# Designing a minibinder for the TrpR-like protein YerC/YecD

The target is the TrpR-like protein YerC/YecD from the Parcubacteria group.

Target sequence: MPHISSKELKEKDERILKARLVDMLRVIGKNRKASHSLRELLSDTEMIMLSKRLGIIYLISKEKPTLDICEMLQVSSSTVIRMEKKFDRGGYINLERVLKKLEPSIIDMLETILGAGLPPIAGRGRWKFLDDF

Starting binder sequence: SDDELYLVAYLLSFLIMQVIAPKYKSKDETEDAYDEFLDENEDITDAKEFLKAFSKFFKEFIQ

This is the structural model for those sequences.
């Protein structure tokens, strides 16, 4: 039997752990109380981080300026720039497809958020922002 | 395929209620309302059904 290095054993174990995580997430997503189960698995910080990454990917796909993404989601420009680089090389193609399936609901929620956050103004910055989505 | 969509839908609702909505309402009020929404809708397993229910809840909440 060829000798397997300690580095190769570590990489194999990590691959197995990632596969087990994917299997568990599929089980969670198929069952009732999926939100409760996910909150038991992940800390609040981890939940915030993952949710922000989805939001960043979506806003990048809508070609929003880097600084607008930072302000809306309370994230650093270094985080957004790093994700923009990965986006440009096709690194999120599967998540883009998923987000596109949910986009009518995402847009409806954005319209509600913007309506609540902007005072009525003459001439319409709010209307133009929605058209760009 | 649609089961994977549910987790993304849930995370989007979490983003809205934990990161965005507290800019407009108190943090405690927002957390309490979201927890109640999740408990009331714990049997939903379809992503689009979940987001439809969330959108109705959120429109009423942010008023």
């Amino acid at each position: 039997m060829p000798h397997i290095s300690s580095k190769e054993l570590k990489e194999k174990d990590e691959r197995i752990l990632k596969a087990r995580l994917v299997d568990m997430l599929r089980v969670i997503g198929k069952n009732r109380k999926a939100s409760h189960s996910l909150r038991e698995l992940l800390s609040d910080t981890e939940m915030i981080m993952l949710s922000k990454r989805l939001g960043i990917i979506y806003l990048i796909s809508k070609e929003k300026p880097t600084l607008d993404i930072c302000e809306m989601l309370q994230v650093s420009s270094s985080t957004v720039i790093r994700m923009e680089k990965k986006f440009d090389r096709g690194g999120y193609i599967n998540l883009e497809r998923v987000l596109k399936k949910l986009e009518p609901s995402i847009i409806d929620m954005l319209e509600t958020i913007l309506g609540a956050g902007l005072p009525p103004i003459a001439g319409r910055g709010r209307w133009k922002f929605l058209d760009d989505f | 395929s649609d089961d994977e969509l549910y987790l993304v839908a849930y995370l989007l609702s979490f983003l809205i209620m934990q990161v965005i909505a507290p800019k407009y309402k108190s943090k405690d009020e927002t957390e309490d309302a979201y927890d109640e929404f999740l408990d009331e809708n714990e049997d939903i397993t379809d992503a689009k059904e979940f987001l439809k229910a969330f959108s109705k809840f959120f429109k009423e909440f942010i008023q």

All structures and binding effects here are computed predictions, not measurements.

1. What is the expected binding outcome of changing the binder's Ala9 to Met and Asp35 to Tyr? Probably diminished binding. Met9 makes fuller contact with target Leu102, but Tyr35 only rests against target Arg39, where Asp35 forms a salt bridge. Losing that charge pair may outweigh the added contact. The starting design remains the parent sequence, the best so far and the basis for the next step.

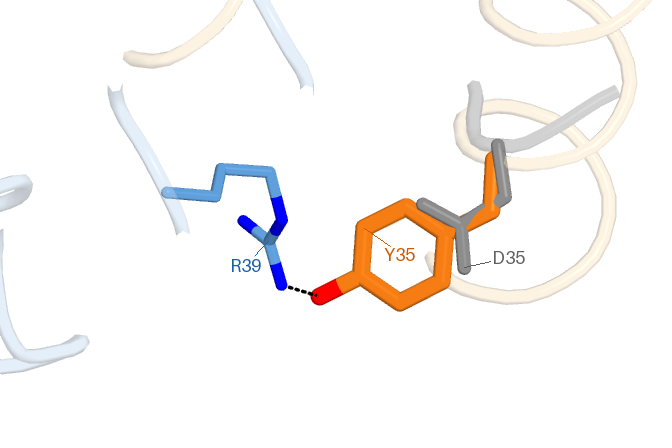
Asp35 to Tyr beside target Arg39, with the old side chain gray, the new one orange and target residues blue. Dashes in these pictures mark polar contacts in a single prediction; a bond that most other predictions lack is treated as absent in the text.

2. What's the verdict on Val19 to Phe? Unfavourable, with weaker predicted binding. In helix 1, Val19 grazes target Lys52 and Leu73, while the ring engages both and Gln74. However, binder Leu7 leaves target Leu25 and Gly29, suggesting that the extra bulk shifts the helix. Val19 stays.

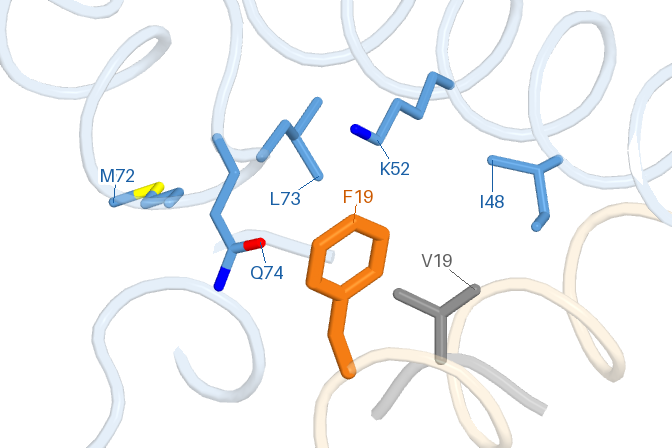
Val19 to Phe near target Lys52, Leu73 and Gln74.

3. Is the variant with Asp3 to Glu and Tyr6 to Thr a weaker or stronger partner for the target? Stronger, the prediction suggests. Early in helix 1, the longer Glu3 keeps target Gly29 and Lys30 and also reaches Arg26, whose positive charge should suit it. Thr6 only brushes target Ala34, where Tyr6 sits snugly. Either substitution could be responsible, and both enter the parent sequence.

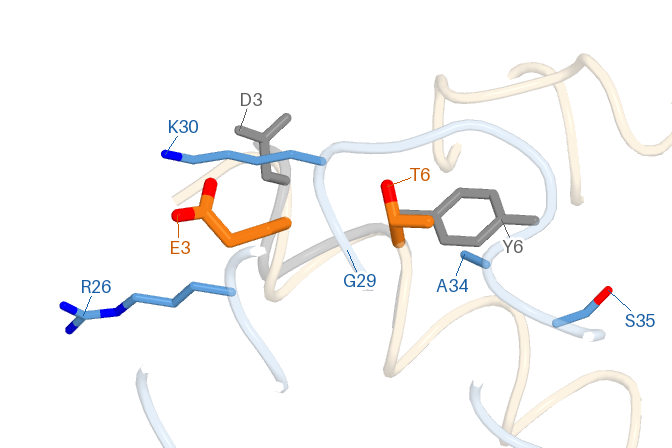
Asp3 to Glu and Tyr6 to Thr near target Arg26, Gly29, Lys30 and Ala34.

4. Do Leu5 to Gln and Glu42 to Gln disrupt association with the target? No, predicted association is about the same. Gln5 loses target Val98 but retains Lys101 and Leu102. The binder's loop residue 42 keeps its hydrogen bond to target Lys33, which joins the two backbones and needs no particular side chain. Neither substitution is kept.

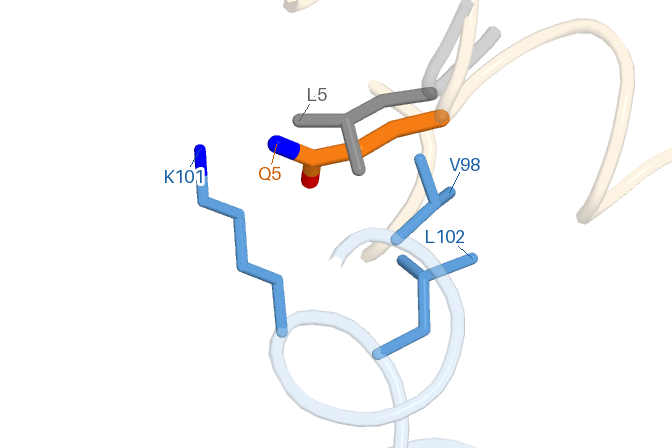
Leu5 to Gln beside target Val98, Lys101 and Leu102.

5. In short, what is the expected effect of Leu38 to Tyr and Ile62 to Tyr? They are expected to diminish binding greatly. Tyr38 in helix 2 loses target Arg39, while Tyr62 in helix 3 loses target Thr112 and scarcely reaches Ala116. The rings may fit poorly where smaller aliphatic side chains sit well. The parent sequence stands.

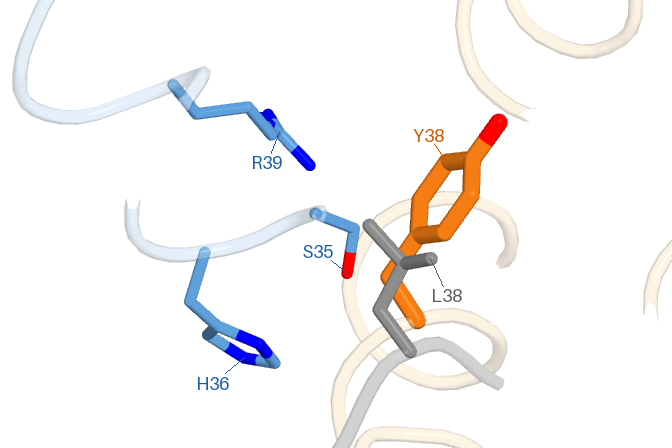
Leu38 to Tyr beside target Ser35, His36 and Arg39.

6. What is the expected binding outcome of Phe58 to Leu? Probably improved binding. This helix 3 position keeps target Thr112 and Ile113 and adds Met109. Binder Ile16 also gains target Ile113, and binder Lys23 gains a hydrogen bond to the backbone of target Glu71. A smaller hydrophobic residue may let the helices settle better. Leu58 joins the parent sequence.

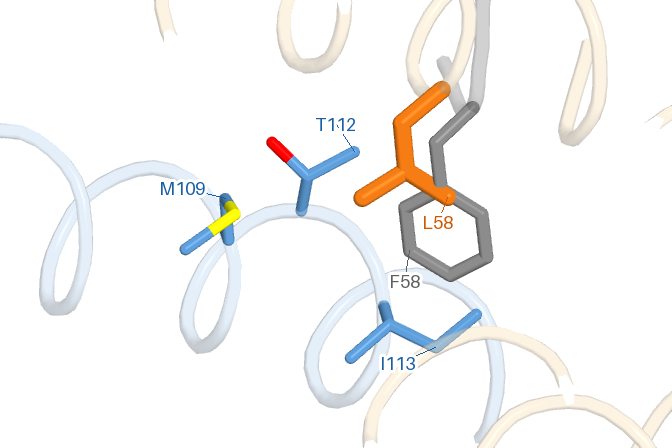
Phe58 to Leu beside target Met109, Thr112 and Ile113.

7. What's the verdict on Leu5 to Val? Unfavourable: modelled binding weakens. Leucine spans target Val98, Lys101 and Leu102, whereas valine misses Lys101, plausibly because it is too short. Leu5 stays.

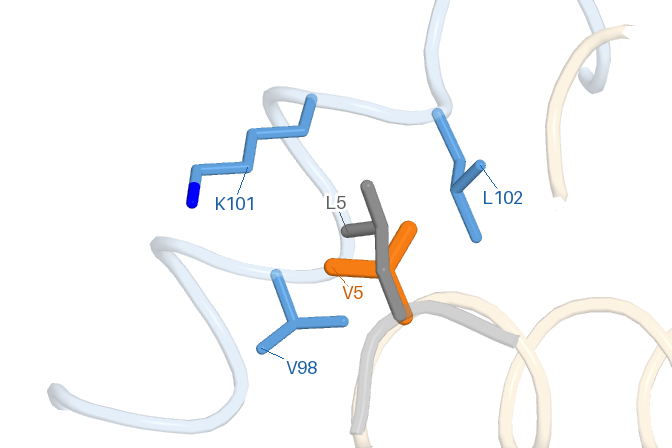
Leu5 to Val beside target Val98, Lys101 and Leu102.

8. Do Ile20 to Tyr and Ala21 to Trp make a weaker or stronger partner? Weaker, by prediction. Late in helix 1, Tyr20 trades target Leu73 for Leu118 and Trp127. Ala21 lies against target Ile113, but Trp21 finds no lasting contact and may be too large for the space. Both substitutions are dropped.

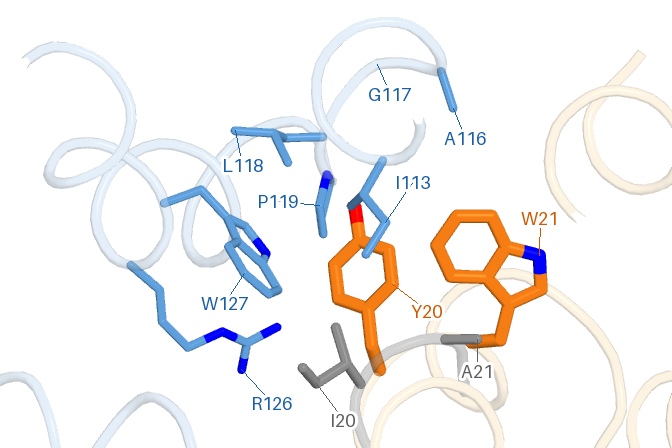
Ile20 to Tyr and Ala21 to Trp near target Ile113, Leu118 and Trp127.

9. Does Leu5 to Phe disrupt association? Yes, computed association is weaker. The ring keeps target Val98 and Lys101 but loses Leu102. Leucine and glutamine each reach both Lys101 and Leu102, so bridging that target pair may be what matters. The parent sequence is unchanged.

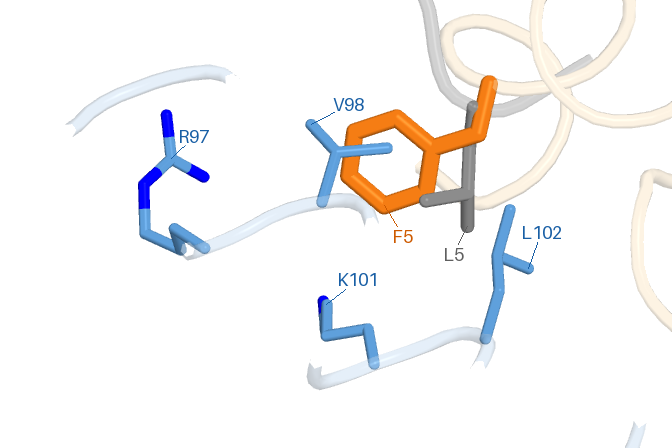
Leu5 to Phe near target Val98, Lys101 and Leu102.

10. Briefly, how should Ala21 to Phe and Thr45 to Gly affect binding? They are expected to diminish it sharply. Phe21 loses alanine's contact with target Ile113, and Gly45 loses threonine's with target Arg32. Glycine may also loosen the binder's loop, though the two effects cannot be separated. Neither is carried forward.

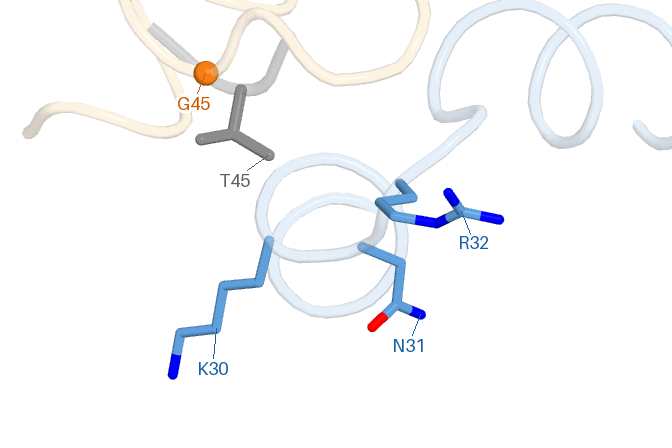
Thr45 to Gly near target Lys30, Asn31 and Arg32.

11. What is the expected outcome of Lys23 to Leu and Lys48 to Asp? Probably diminished binding. Lys23 donates hydrogen bonds to the backbone of target Glu71 and Met72. Leucine's side chain cannot, which may contribute, and it meets target Pro119 and Trp127 instead. Binder position 48 has only glancing contact either way. Both lysines stay.

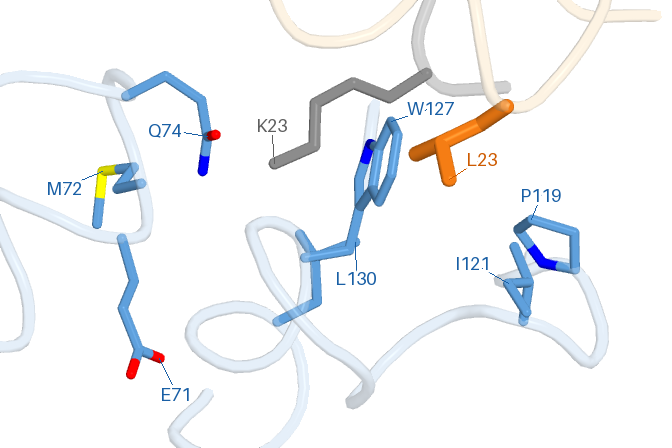
Lys23 to Leu near target Glu71, Met72, Pro119 and Trp127.

12. What's the verdict on Thr45 to Tyr and Lys48 to Arg? Unfavourable, with binding predicted to fall. Arg48 gains a hydrogen bond to the backbone of target Lys101, but Tyr45 lets go of target Arg32. As in step 10, this hints that threonine's loop contact is useful. The parent sequence is retained.

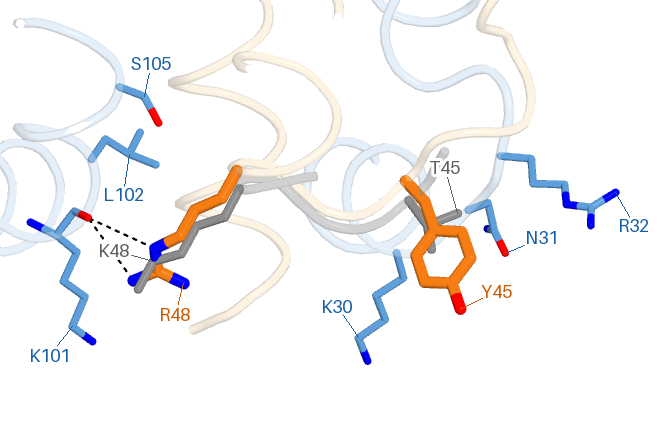
Thr45 to Tyr and Lys48 to Arg near target Arg32 and Lys101.

13. Is the Thr6 to Arg variant a weaker or stronger partner? Weaker, it appears from the model. In place of threonine's light touch, arginine hydrogen-bonds to the backbone of target Gly29, Asn31 and Arg32. Yet binder Glu42 loses its backbone bond to target Lys33, and binder Thr45 loses target Arg32. The new bonds seem to displace a better loop arrangement, and Thr6 stays.

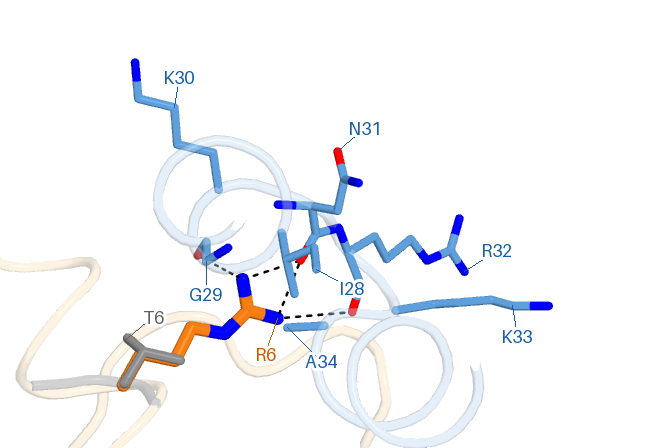
Thr6 to Arg near target Gly29, Asn31, Arg32 and Lys33.

14. Do Tyr10 to Ile and Ile20 to Phe disrupt association? No, they are predicted to promote it. Phe20 keeps target Leu73 and Ile113 and adds Met72 and Leu114, a hydrophobic cluster suited to a nonpolar ring. Ile10 gives up target Leu38, Arg39 and Met47 and lies against Ala34 and Ser35, while binder Leu7 picks up target Leu38. Neither substitution is tested alone, and both enter the parent sequence.

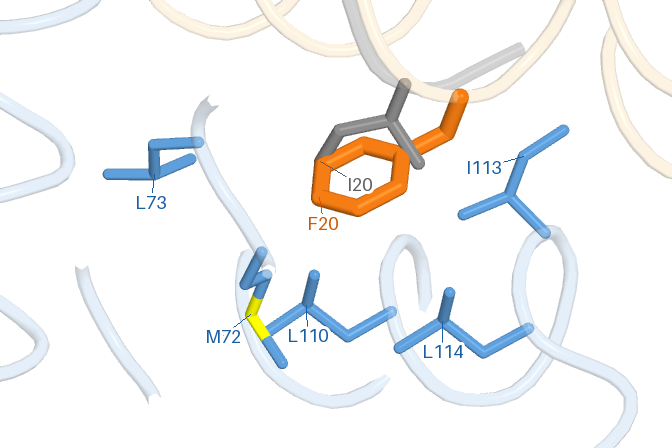
Ile20 to Phe among target Met72, Leu73, Ile113 and Leu114.

15. What should Leu12 to Met and Leu15 to Phe do to binding? A large loss is expected. Met12 adds target Leu99 to its contact with Ile106, and Phe15 exchanges target Lys52 for Gly55. Binder Val8 and Leu11 lose target Leu54 and Leu50 respectively, so the new side chains may push the middle of helix 1 outward. Both leucines stay.

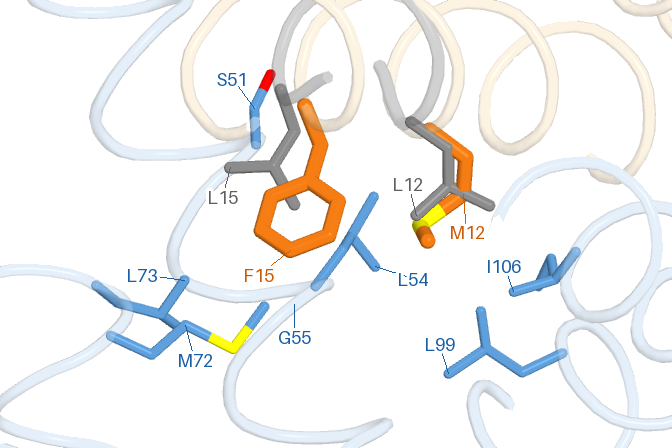
Leu12 to Met and Leu15 to Phe near target Ser51, Gly55, Leu73, Leu99 and Ile106.

16. What is the expected binding outcome of Ile10 to Ala and Phe14 to Leu? Probably much diminished binding. Ala10 keeps target Ser35 but loses Ala34, and Leu14 keeps target Met47 but loses Ile48. Shrinking two neighbours on one helix face likely leaves hydrophobic surface uncovered. The pair is discarded.

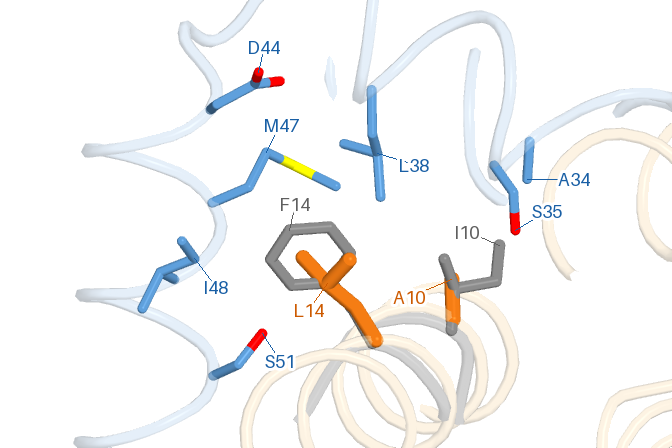
Ile10 to Ala and Phe14 to Leu near target Ala34, Ser35, Met47 and Ile48.

17. What's the verdict on Phe20 to Leu and Leu58 to Val? Unfavourable, with weaker computed binding. Leu20 keeps target Ile113 and finds Phe133, but loses Met72, Leu73 and Leu114. Binder position 58 moves from target Met109 to Ile113. An underfilled cluster is a plausible cause, though valine may contribute. The parent sequence stands.

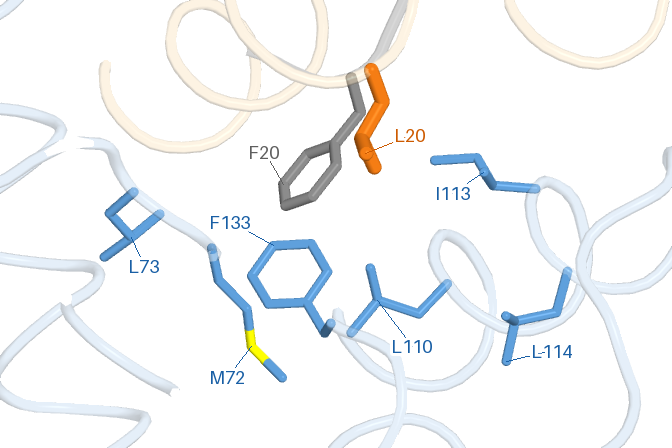
Phe20 to Leu near target Met72, Leu73, Ile113, Leu114 and Phe133.

18. Is the Asp39 to Glu variant a weaker or stronger partner? Apparently neither, as predicted binding is about the same. Asp39 in helix 2 hydrogen-bonds to target His36, which Glu39 only skims. The contacts do not explain why this costs so little. Asp39 stays.

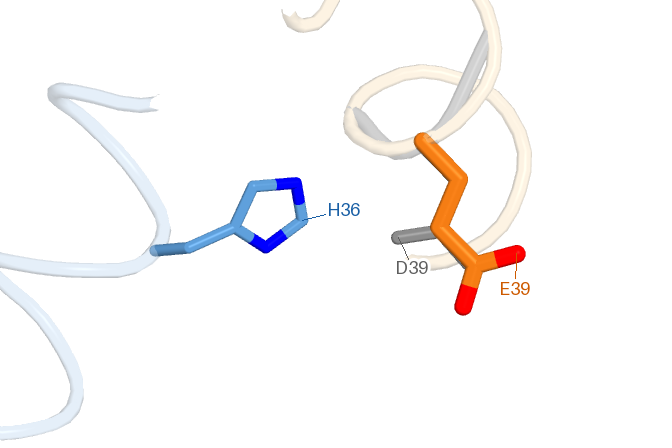
Asp39 to Glu beside target His36.

The best design is the parent sequence from step 14, predicted to bind far better than the start. It carries Asp3 to Glu, Tyr6 to Thr, Tyr10 to Ile, Ile20 to Phe and Phe58 to Leu.

Final binder sequence: SDEELTLVAILLSFLIMQVFAPKYKSKDETEDAYDEFLDENEDITDAKEFLKAFSKFLKEFIQ

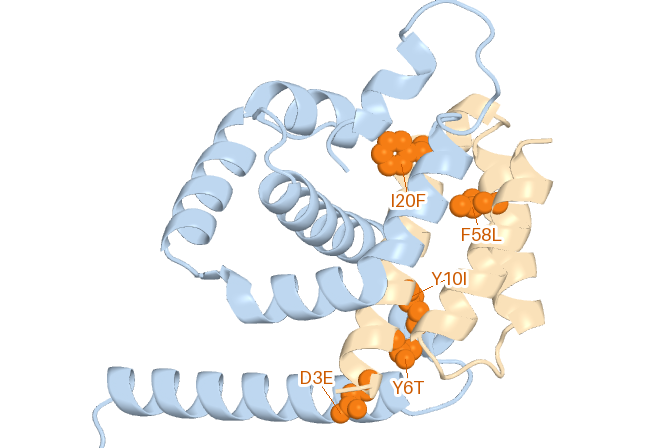
The final complex, with the target pale blue, the binder pale orange and side chains that differ from the start as orange spheres.

Against this target, the predictions favour a closely fitted hydrophobic face on binder helix 1. Leu7, Val8 and Leu11 lie along it, with Leu5 bridging target Lys101 and Leu102. Paired substitutions point to leucines at binder positions 12 and 15, enough bulk at Ile10 and Phe14, a small residue at 21, and Phe20 to fill the cluster of target Met72, Leu73, Ile113 and Leu114. In helix 3, Leu58 against target Met109 is the one predicted gain traced to a single substitution.

Around that face, the favoured design pairs binder Glu3 with target Arg26, binder Asp35 with target Arg39, and binder Glu42 and Asp43 with target Arg32, which binder Thr45 also touches. The predictions disfavour phenylalanine at binder positions 5 and 19, valine at 5 and arginine at 6, and, less certainly, aromatic rings at 15, 21, 35, 38, 45 and 62. They also caution against gaining contacts at one position while dislodging established ones elsewhere.